User: The surface in question is a patch of helices and adjoining loops on the PilT protein domain protein from Pseudomonadota. How do substitutions affect a 67-residue minibinder meant to cover it?

Target: MSGKYLVDTHILLWVLNADSRLSDHHRDIFLAGREVIISAVSVAEIAIKKSIGKVTLTGDVVDILRSNGIPILGINELHAARLEHLPLHHRDPFDRLLVAQAQIEGLTLVTADRQFSSYDVALV

Starting binder: HPLSKRERRKRYREFILDLIEKATPSAGNPWIRSFIWILKRFLKLIEESDDDEEVDKAAKKFWEYAQ

Here is the predicted structure of the unmutated complex.
């Protein structure tokens, strides 16, 4: 039952900012040393939101992740092509790409957003 | 009564140093390492920034974490 985790953008920000909105269950995934992967999609979303003042994060997210040995999953053509076949439950393209990546790569998505439950993807 | 500007920065610094000390034994975990990395950057901000709003804004999230 070992699995790799893909973290949504809000969970990533909550972890890095020590935000109290991160549940104890989700926090334990990070503290237990489980294999956690960050998508380049989330890096892009954070970069965009920082540029318009919607997100605060001390330091560059790529520097934080790479300096500390946290892998970043790139977007490939299989991830992108999967979007055509996703049901239209989310309208946020960042979220849809995360679902596609989780499905293609066989990852469990870590999220507090209950709308993800409508997709065929493992969730926590 | 609210703390003075200098007293707030001193308390932020003391709190952050304590967090780093407590987290360091577990720095084999990459997420704890990332947390320590961010805390160290915040210490630099506390010591070097002349923008009190910037410092207070950044500290607010760590203060809420401690609550």
């Amino acid at each position: 039952m070992s699995g790799k985790y893909l973290v949504d953008t809000h969970i990533l920000l909550w972890v890095l900012n020590a935000d109290s909105r991160l549940s104890d269950h989700h926090r334990d995934i990070f503290l237990a040393g489980r294999e956690v992967i960050i998508s380049a999609v989330s890096v892009a979303e954070i970069a965009i939101k920082k540029s318009i003042g919607k997100v605060t994060l001390t330091g560059d997210v790529v520097d934080i992740l790479r300096s500390n040995g946290i892998p970043i999953l790139g977007i490939n053509e299989l991830h992108a092509a999967r979007l055509e076949h996703l049901p239209l439950h989310h309208r946020d393209p960042f979220d849809r790409l995360l679902v596609a990546q989780a499905q293609i790569e066989g990852l469990t998505l870590v999220t507090a957003d209950r709308q993800f439950s409508s997709y065929d993807v493992a969730l926590v | 009564h609210p703390l003075s500007k200098r007293e707030r920065r001193k308390r932020y610094r003391e709190f952050i140093l304590d967090l780093i000390e407590k987290a360091t034994p577990s720095a084999g975990n990459p997420w704890i390492r990332s947390f320590i990395w961010i805390l160290k950057r915040f210490l630099k901000l506390i010591e070097e920034s002349d923008d009190d709003e910037e410092v207070d804004k950044a500290a607010k999230k760590f203060w809420e974490y401690a609550q």

Advisor: All the structures and binding outcomes here are computed, and none has been measured. Each mutant is built on the best design so far and compared with it. At first that is the starting binder, which has no reliable predicted position on the target.

User: What happens to affinity when Trp31Val is introduced into the binder's second helix?

Advisor: With the pose unsettled, Trp31 has no contacts to trust. Predicted affinity falls. The mutant cannot be placed reliably either, so contacts offer no explanation, and the starting design stays.

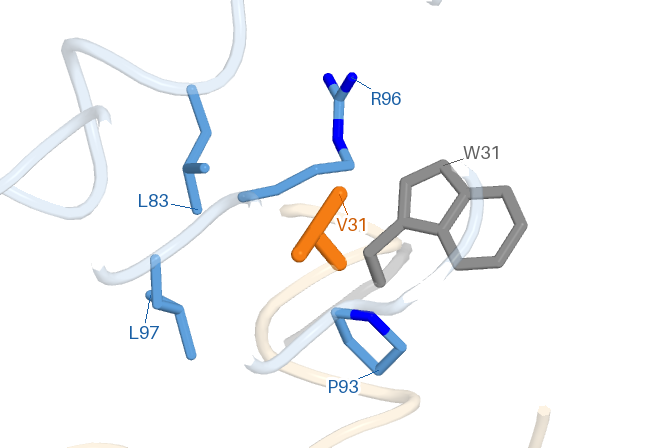
Binder Trp31Val, with the old binder laid onto the new pose, shows the old side chain in gray, the new in orange, and target Leu83, Pro93, Arg96 and Leu97 in blue. Here and below, any dashes link polar atoms that lie close in one sampled model; the description keeps to bonds found in a majority of the models.

User: Assess whether Lys61Leu, in the binder's third helix, damages binding.

Advisor: Lys61 likewise has no dependable partners. The substitution does harm predicted binding. The pose remains uncertain, leaving the cause open, and lysine is kept.

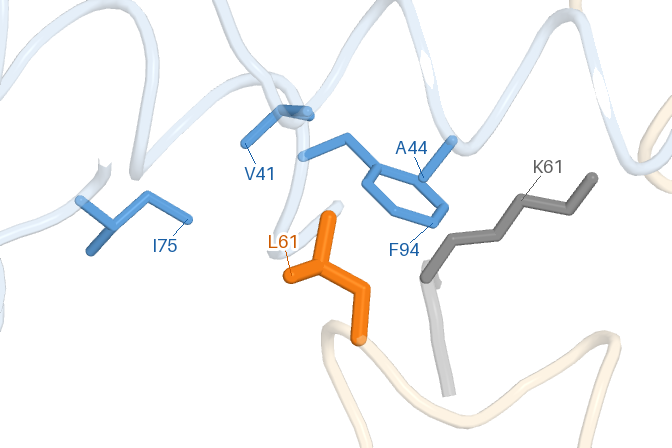
Binder Lys61Leu, with the old binder laid onto the new pose, beside target Val41, Ala44, Ile75 and Phe94.

User: Is binding lower or higher after Ser34Ile in the second helix?

Advisor: Ser34 has no assignable contacts. Predicted binding is far higher, and this mutant becomes the best design so far. The binder now takes a well-defined pose, with Ile34 against target Leu16, Ile64, Asn68 and Ile70. A branched hydrocarbon probably fills this largely nonpolar site in a way that small, polar serine cannot.

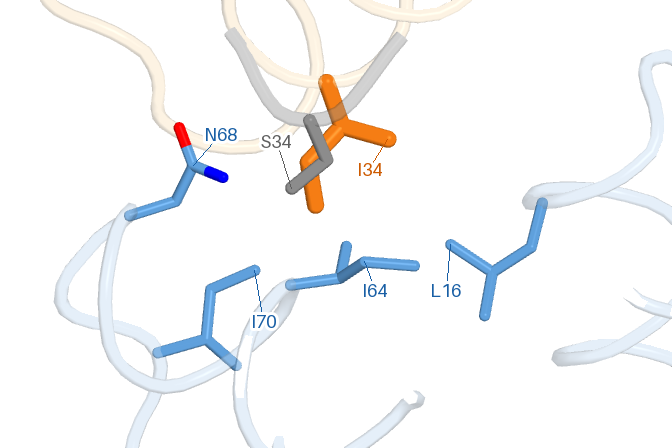
Binder Ser34Ile with target Leu16, Ile64, Asn68 and Ile70.

User: Briefly, what does Arg13Lys do to binding?

Advisor: Arg13, in the binder's first helix, makes no lasting contact with the target. There is essentially no predicted effect. Lysine also finds no partner and preserves the positive charge, which may explain the tolerance. Arginine stays.

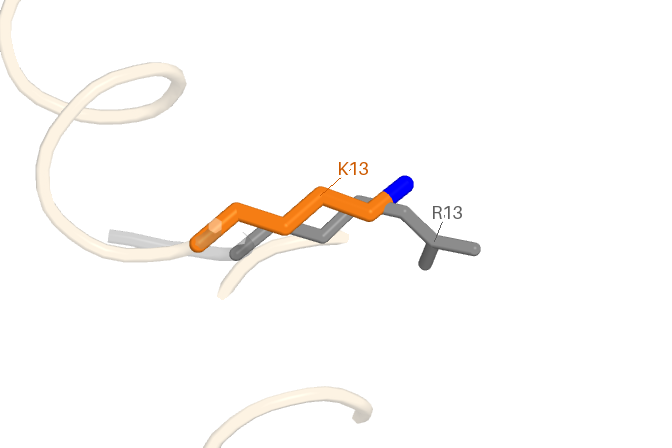
Binder Arg13Lys, with no target residue close enough to draw.

User: Would you tag the Ile38Phe mutant as better, worse or a tie?

Advisor: The binder's Ile38, in the second helix, rests against target Leu16. The prediction is worse, so isoleucine stays. Phenylalanine keeps that contact and also reaches target Thr58, but its rigid ring may fit the space less comfortably. Touching more of the target need not mean fitting it better.

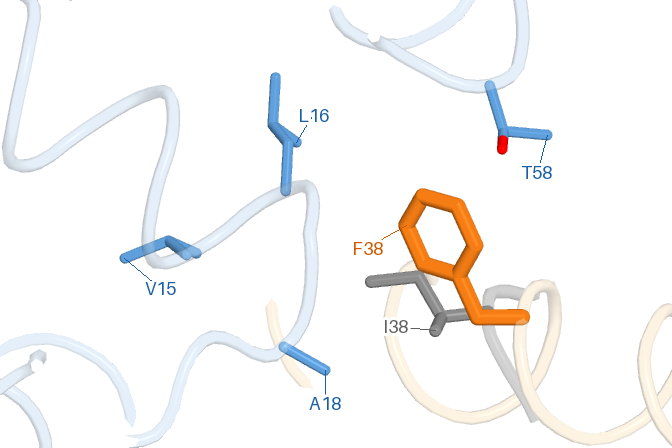
Binder Ile38Phe with target Val15, Leu16, Ala18 and Thr58.

User: How does affinity respond to Arg33His?

Advisor: Arg33, in the second helix, lies against target Asn68 and hydrogen-bonds to both its side chain and its backbone. Computed affinity falls, and arginine is retained. Histidine still touches Asn68 but makes neither bond, probably for lack of reach. Contacts also vanish between binder Trp31 and target Leu12, binder Ile34 and target Ile64, and binder Tyr65 and target Arg27, suggesting that arginine steadies the wider interface.

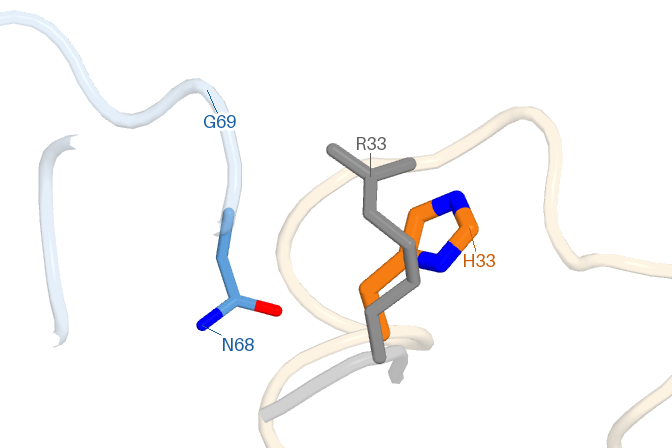
Binder Arg33His with target Asn68 and Gly69.

User: Does Ile32Leu damage binding?

Advisor: Ile32, in the second helix, leans on target Leu31. Modelled binding does suffer, so isoleucine remains. Leucine touches the same residue, and the contacts alone do not explain the loss. Its different branching may make a poorer fit.

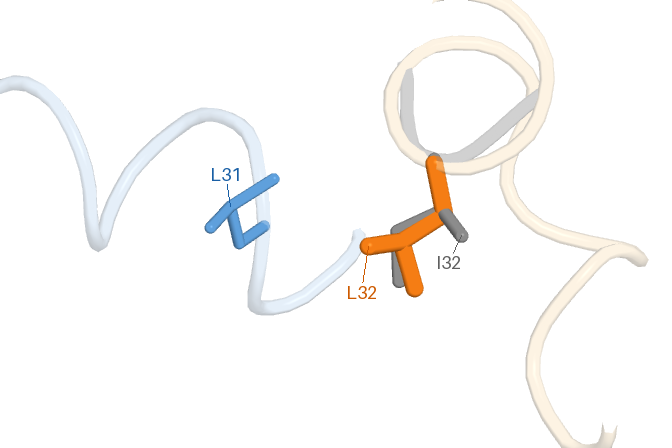
Binder Ile32Leu with target Leu31.

User: Does Trp37Gln leave binding lower or higher?

Advisor: Trp37, also in the second helix, sits against target Ile64. Binding is predicted to be higher, and Gln37 joins Ile34 in the best design so far. Glutamine has no persistent target contact in this mutant, so no new interaction accounts for the gain. Perhaps a bulky ring here hinders the seating of the helix.

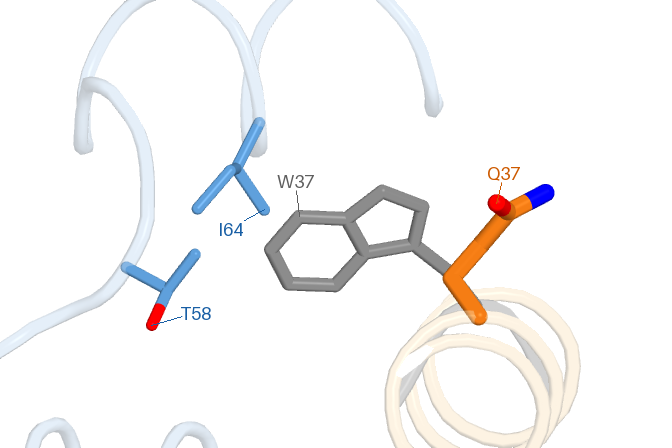
Binder Trp37Gln with target Thr58 and Ile64.

User: In short, how does Phe42Val affect binding?

Advisor: Phe42 lies farther along the second helix, without a stable target contact. The substitution impairs predicted binding and is dropped. Valine makes no contact either, yet binder Tyr65 loses its hold on target Ala18, Asp19 and Leu22. The large phenylalanine may support the internal packing that positions the third helix.

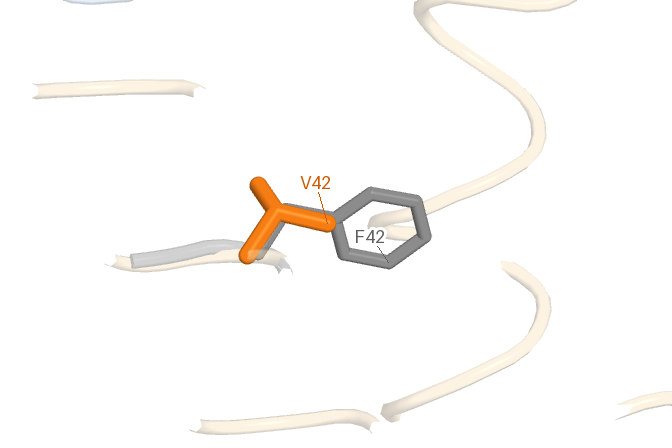
Binder Phe42Val, with no target residue near enough to show.

User: Better, worse or tie for Gln67Met?

Advisor: Gln67, at the binder's C-terminal tip, only grazes target Arg27. It is a predicted tie. Methionine settles on nothing in the target, suggesting that the glancing contact matters little. Glutamine stays.

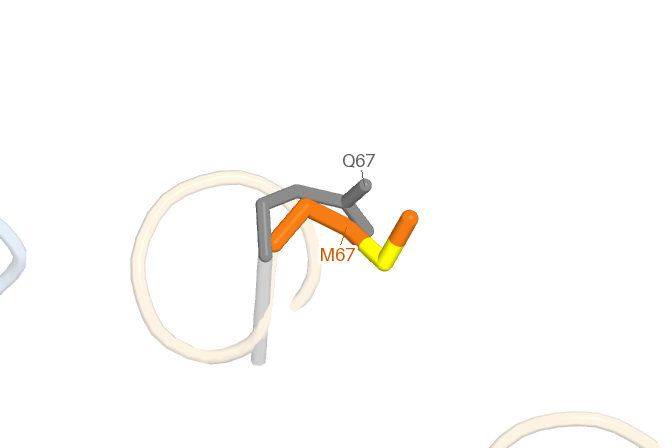
Binder Gln67Met, with no target residue within drawing distance.

User: What happens to affinity with Trp31Met?

Advisor: In the best design so far, binder Trp31 nestles among target Leu12, Val15, Phe30, Val36, Ile38 and Ile70. Predicted affinity falls sharply, and the mutant has no trustworthy pose. Methionine is hydrophobic, but its slender, flexible chain probably cannot fill this pocket as the broad indole ring does. Tryptophan is kept.

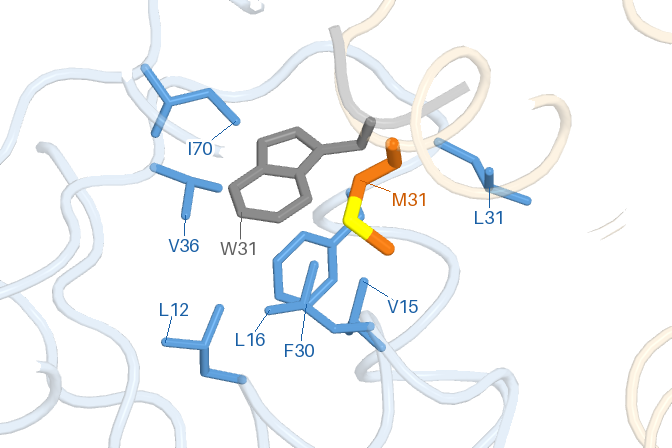
Binder Trp31Met, laid onto the earlier design's pose, with target Leu12, Val15, Phe30, Val36 and Ile70 among the residues drawn.

User: Assess whether Lys60Leu harms binding.

Advisor: Lys60, in the third helix, has no regular partner on the target. No harm is predicted, as binding is stable. Leucine does not engage the target either, so its hydrophobic surface presumably has nothing to offer the interface. The substitution is not carried forward.

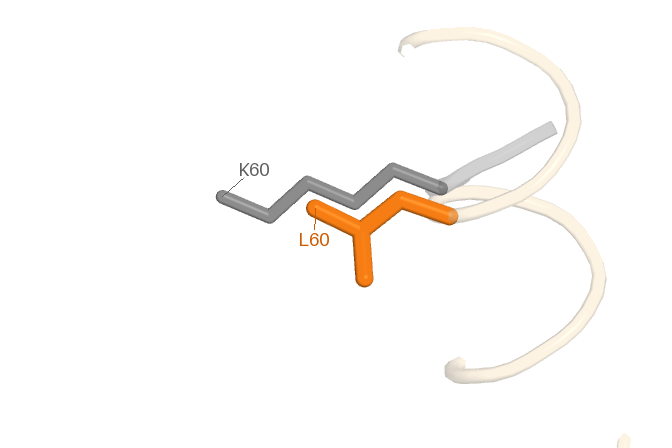
Binder Lys60Leu, with no target residue close enough to appear.

User: Is binding lower or higher after Asn29Leu?

Advisor: Asn29, in the loop before the second helix, hydrogen-bonds to the backbone of target Phe30 and Leu31. Computed binding is lower, so asparagine stays. Leucine touches target Gly33 instead, while binder Trp31 gains target Leu65 and binder Ile34 loses target Leu16. The rearranged packing probably cannot make up for hydrogen bonds that a hydrocarbon side chain is unable to form.

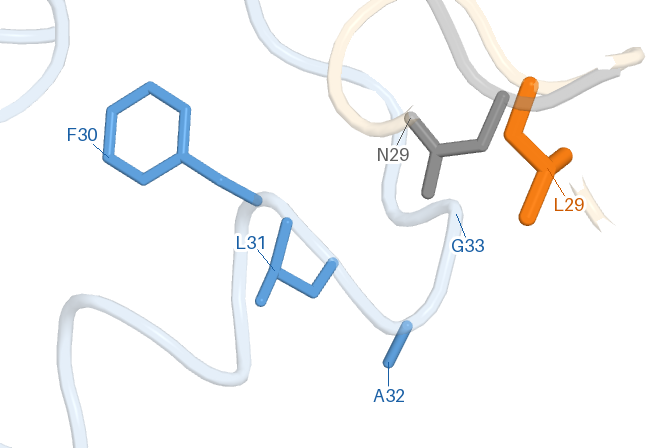
Binder Asn29Leu with target Phe30, Leu31, Ala32 and Gly33.

User: Briefly, Pro30Asn and binding?

Advisor: Pro30 begins the second helix and presses on target Asn68 and Ile70. The change impairs modelled binding, and proline remains. Asparagine keeps both contacts and adds hydrogen bonds to the backbone of target Asn68 and Gly69, but binder Ile34 loses target Leu16. Proline's rigidity may set the start of the helix in a way that is worth more than the added bonds.

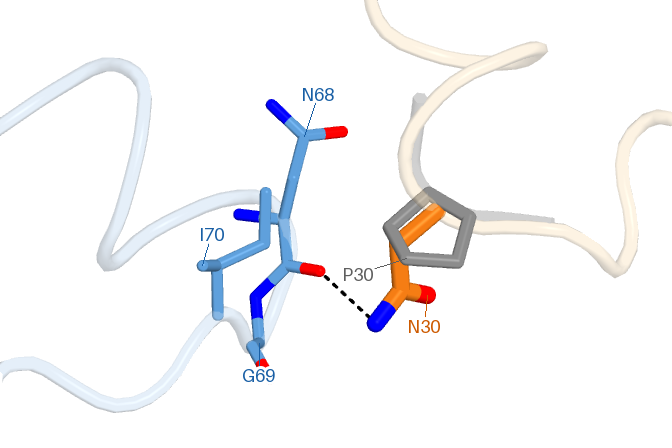
Binder Pro30Asn with target Asn68, Gly69 and Ile70.

User: Tag the Ala66Val mutant as better, worse or a tie.

Advisor: Ala66, at the end of the third helix, has no consistent contact with the target. The prediction is better, so Val66 enters the best design so far. Valine has no such contact either, leaving the gain unexplained by the interface. It might help brace the neighbouring binder Tyr65, though that is conjecture.

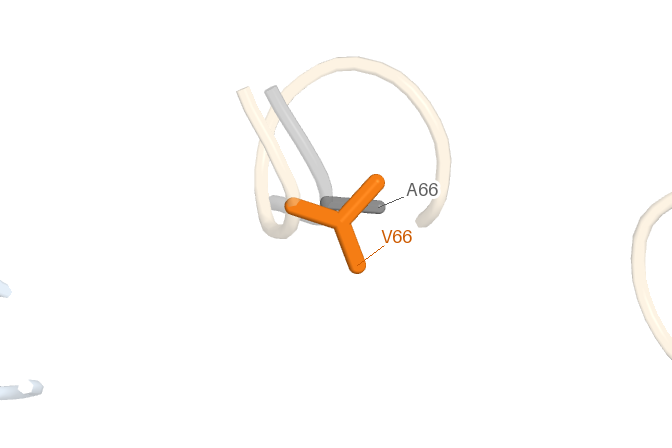
Binder Ala66Val, with no target residue near enough to draw.

User: What becomes of affinity when Trp31Ser is introduced?

Advisor: Binder Trp31 still occupies the pocket lined by target Leu12, Val15, Phe30, Val36, Ile38 and Ile70. Expected affinity falls steeply, and the binder can no longer be placed with confidence. Small, polar serine would leave that nonpolar hollow largely empty. Tryptophan stays, and the losses with valine, methionine and serine all fit a need for its size and flat shape.

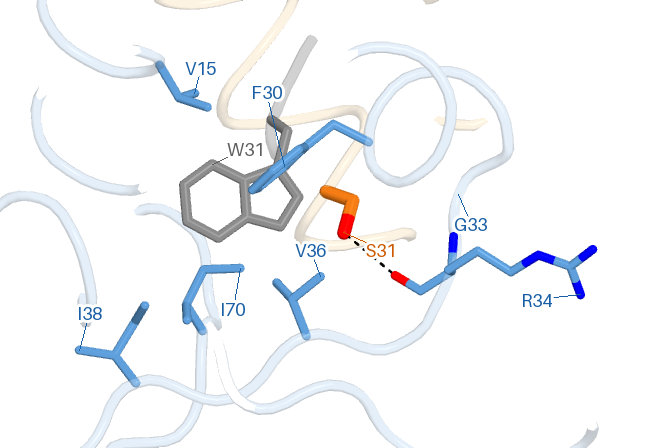
Binder Trp31Ser with target Val15, Phe30, Gly33, Arg34, Val36, Ile38 and Ile70.

User: Does Glu14Lys damage binding?

Advisor: Glu14, in the first helix, makes no sustained contact with the target. Predicted binding is undamaged and stays about level. Lysine is equally unengaged, so the reversed charge is probably too far from the interface to matter. Glutamate is retained.

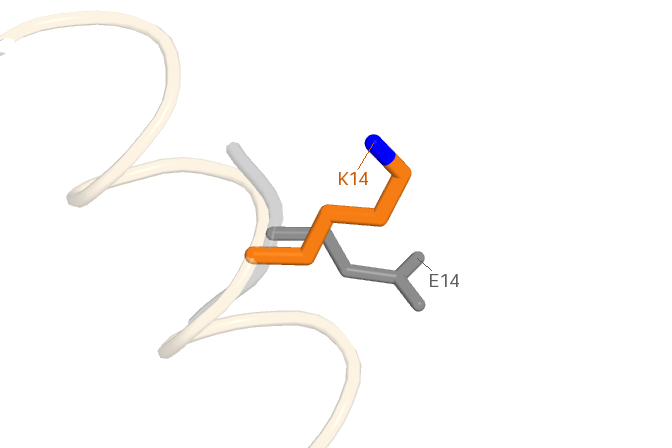
Binder Glu14Lys, with no target residue close enough to show.

User: Is binding lower or higher with Gln37Tyr?

Advisor: In the best design so far, binder Gln37 now hydrogen-bonds to target Asn68. Predicted binding is lower, and glutamine stays. Tyrosine loses that bond and finds no steady replacement. Since both tryptophan and tyrosine rank below glutamine, this position seems to suit a flexible polar side chain more than a large aromatic one.

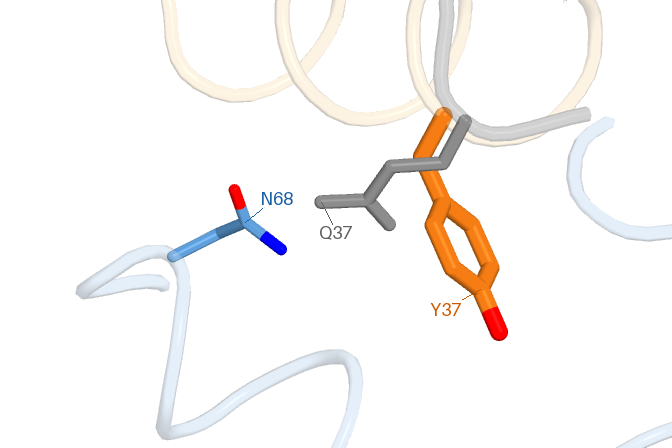
Binder Gln37Tyr with target Asn68.

User: Which design ranks best overall?

Advisor: The one carrying Ser34Ile, Trp37Gln and Ala66Val. Its predicted binding is far better than that of the starting binder, and its interface is modelled with confidence.

Final binder: HPLSKRERRKRYREFILDLIEKATPSAGNPWIRIFIQILKRFLKLIEESDDDEEVDKAAKKFWEYVQ

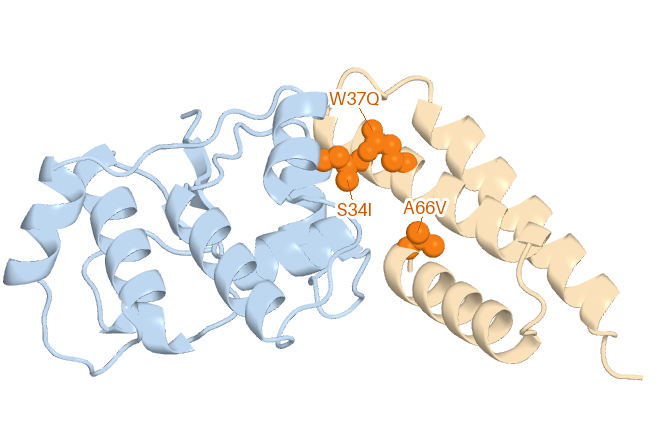
The whole final complex, with the target in pale blue, the binder in pale orange, and side chains that differ from the start as orange spheres.

User: What does this target want from a binder?

Advisor: The predictions favor a hydrophobic centre on the binder's second helix. Trp31 supplies a large aromatic ring for the pocket around target Val15, Phe30 and Ile70, and Ile34 supplies a branched nonpolar side chain between target Leu16 and Ile64. Beside them, isoleucine is preferred to leucine at binder position 32 and to phenylalanine at 38, while Pro30 gives the helix a rigid start.

Around that centre, they favor polar side chains able to hydrogen-bond: binder Asn29 to the backbone of target Phe30 and Leu31, and binder Arg33 and Gln37 to target Asn68. Binder Arg41 also rests on target Thr58. From the third helix, Lys61 bonds to the backbone of target Asn17, Phe62 meets target Ala18, and Tyr65 covers target Ala18, Asp19, Leu22 and Arg27, although no mutant tests binder positions 41, 62 or 65. Binder Phe42 and Val66 appear to help indirectly, whereas the substitutions tried at 13, 14, 60 and 67 make little difference.

Within the binder, the predictions argue against shrinking Trp31 or Phe42, leaving serine at 34, putting large aromatics at 37 or 38, and giving up Pro30 or the hydrogen bonds at 29 and 33.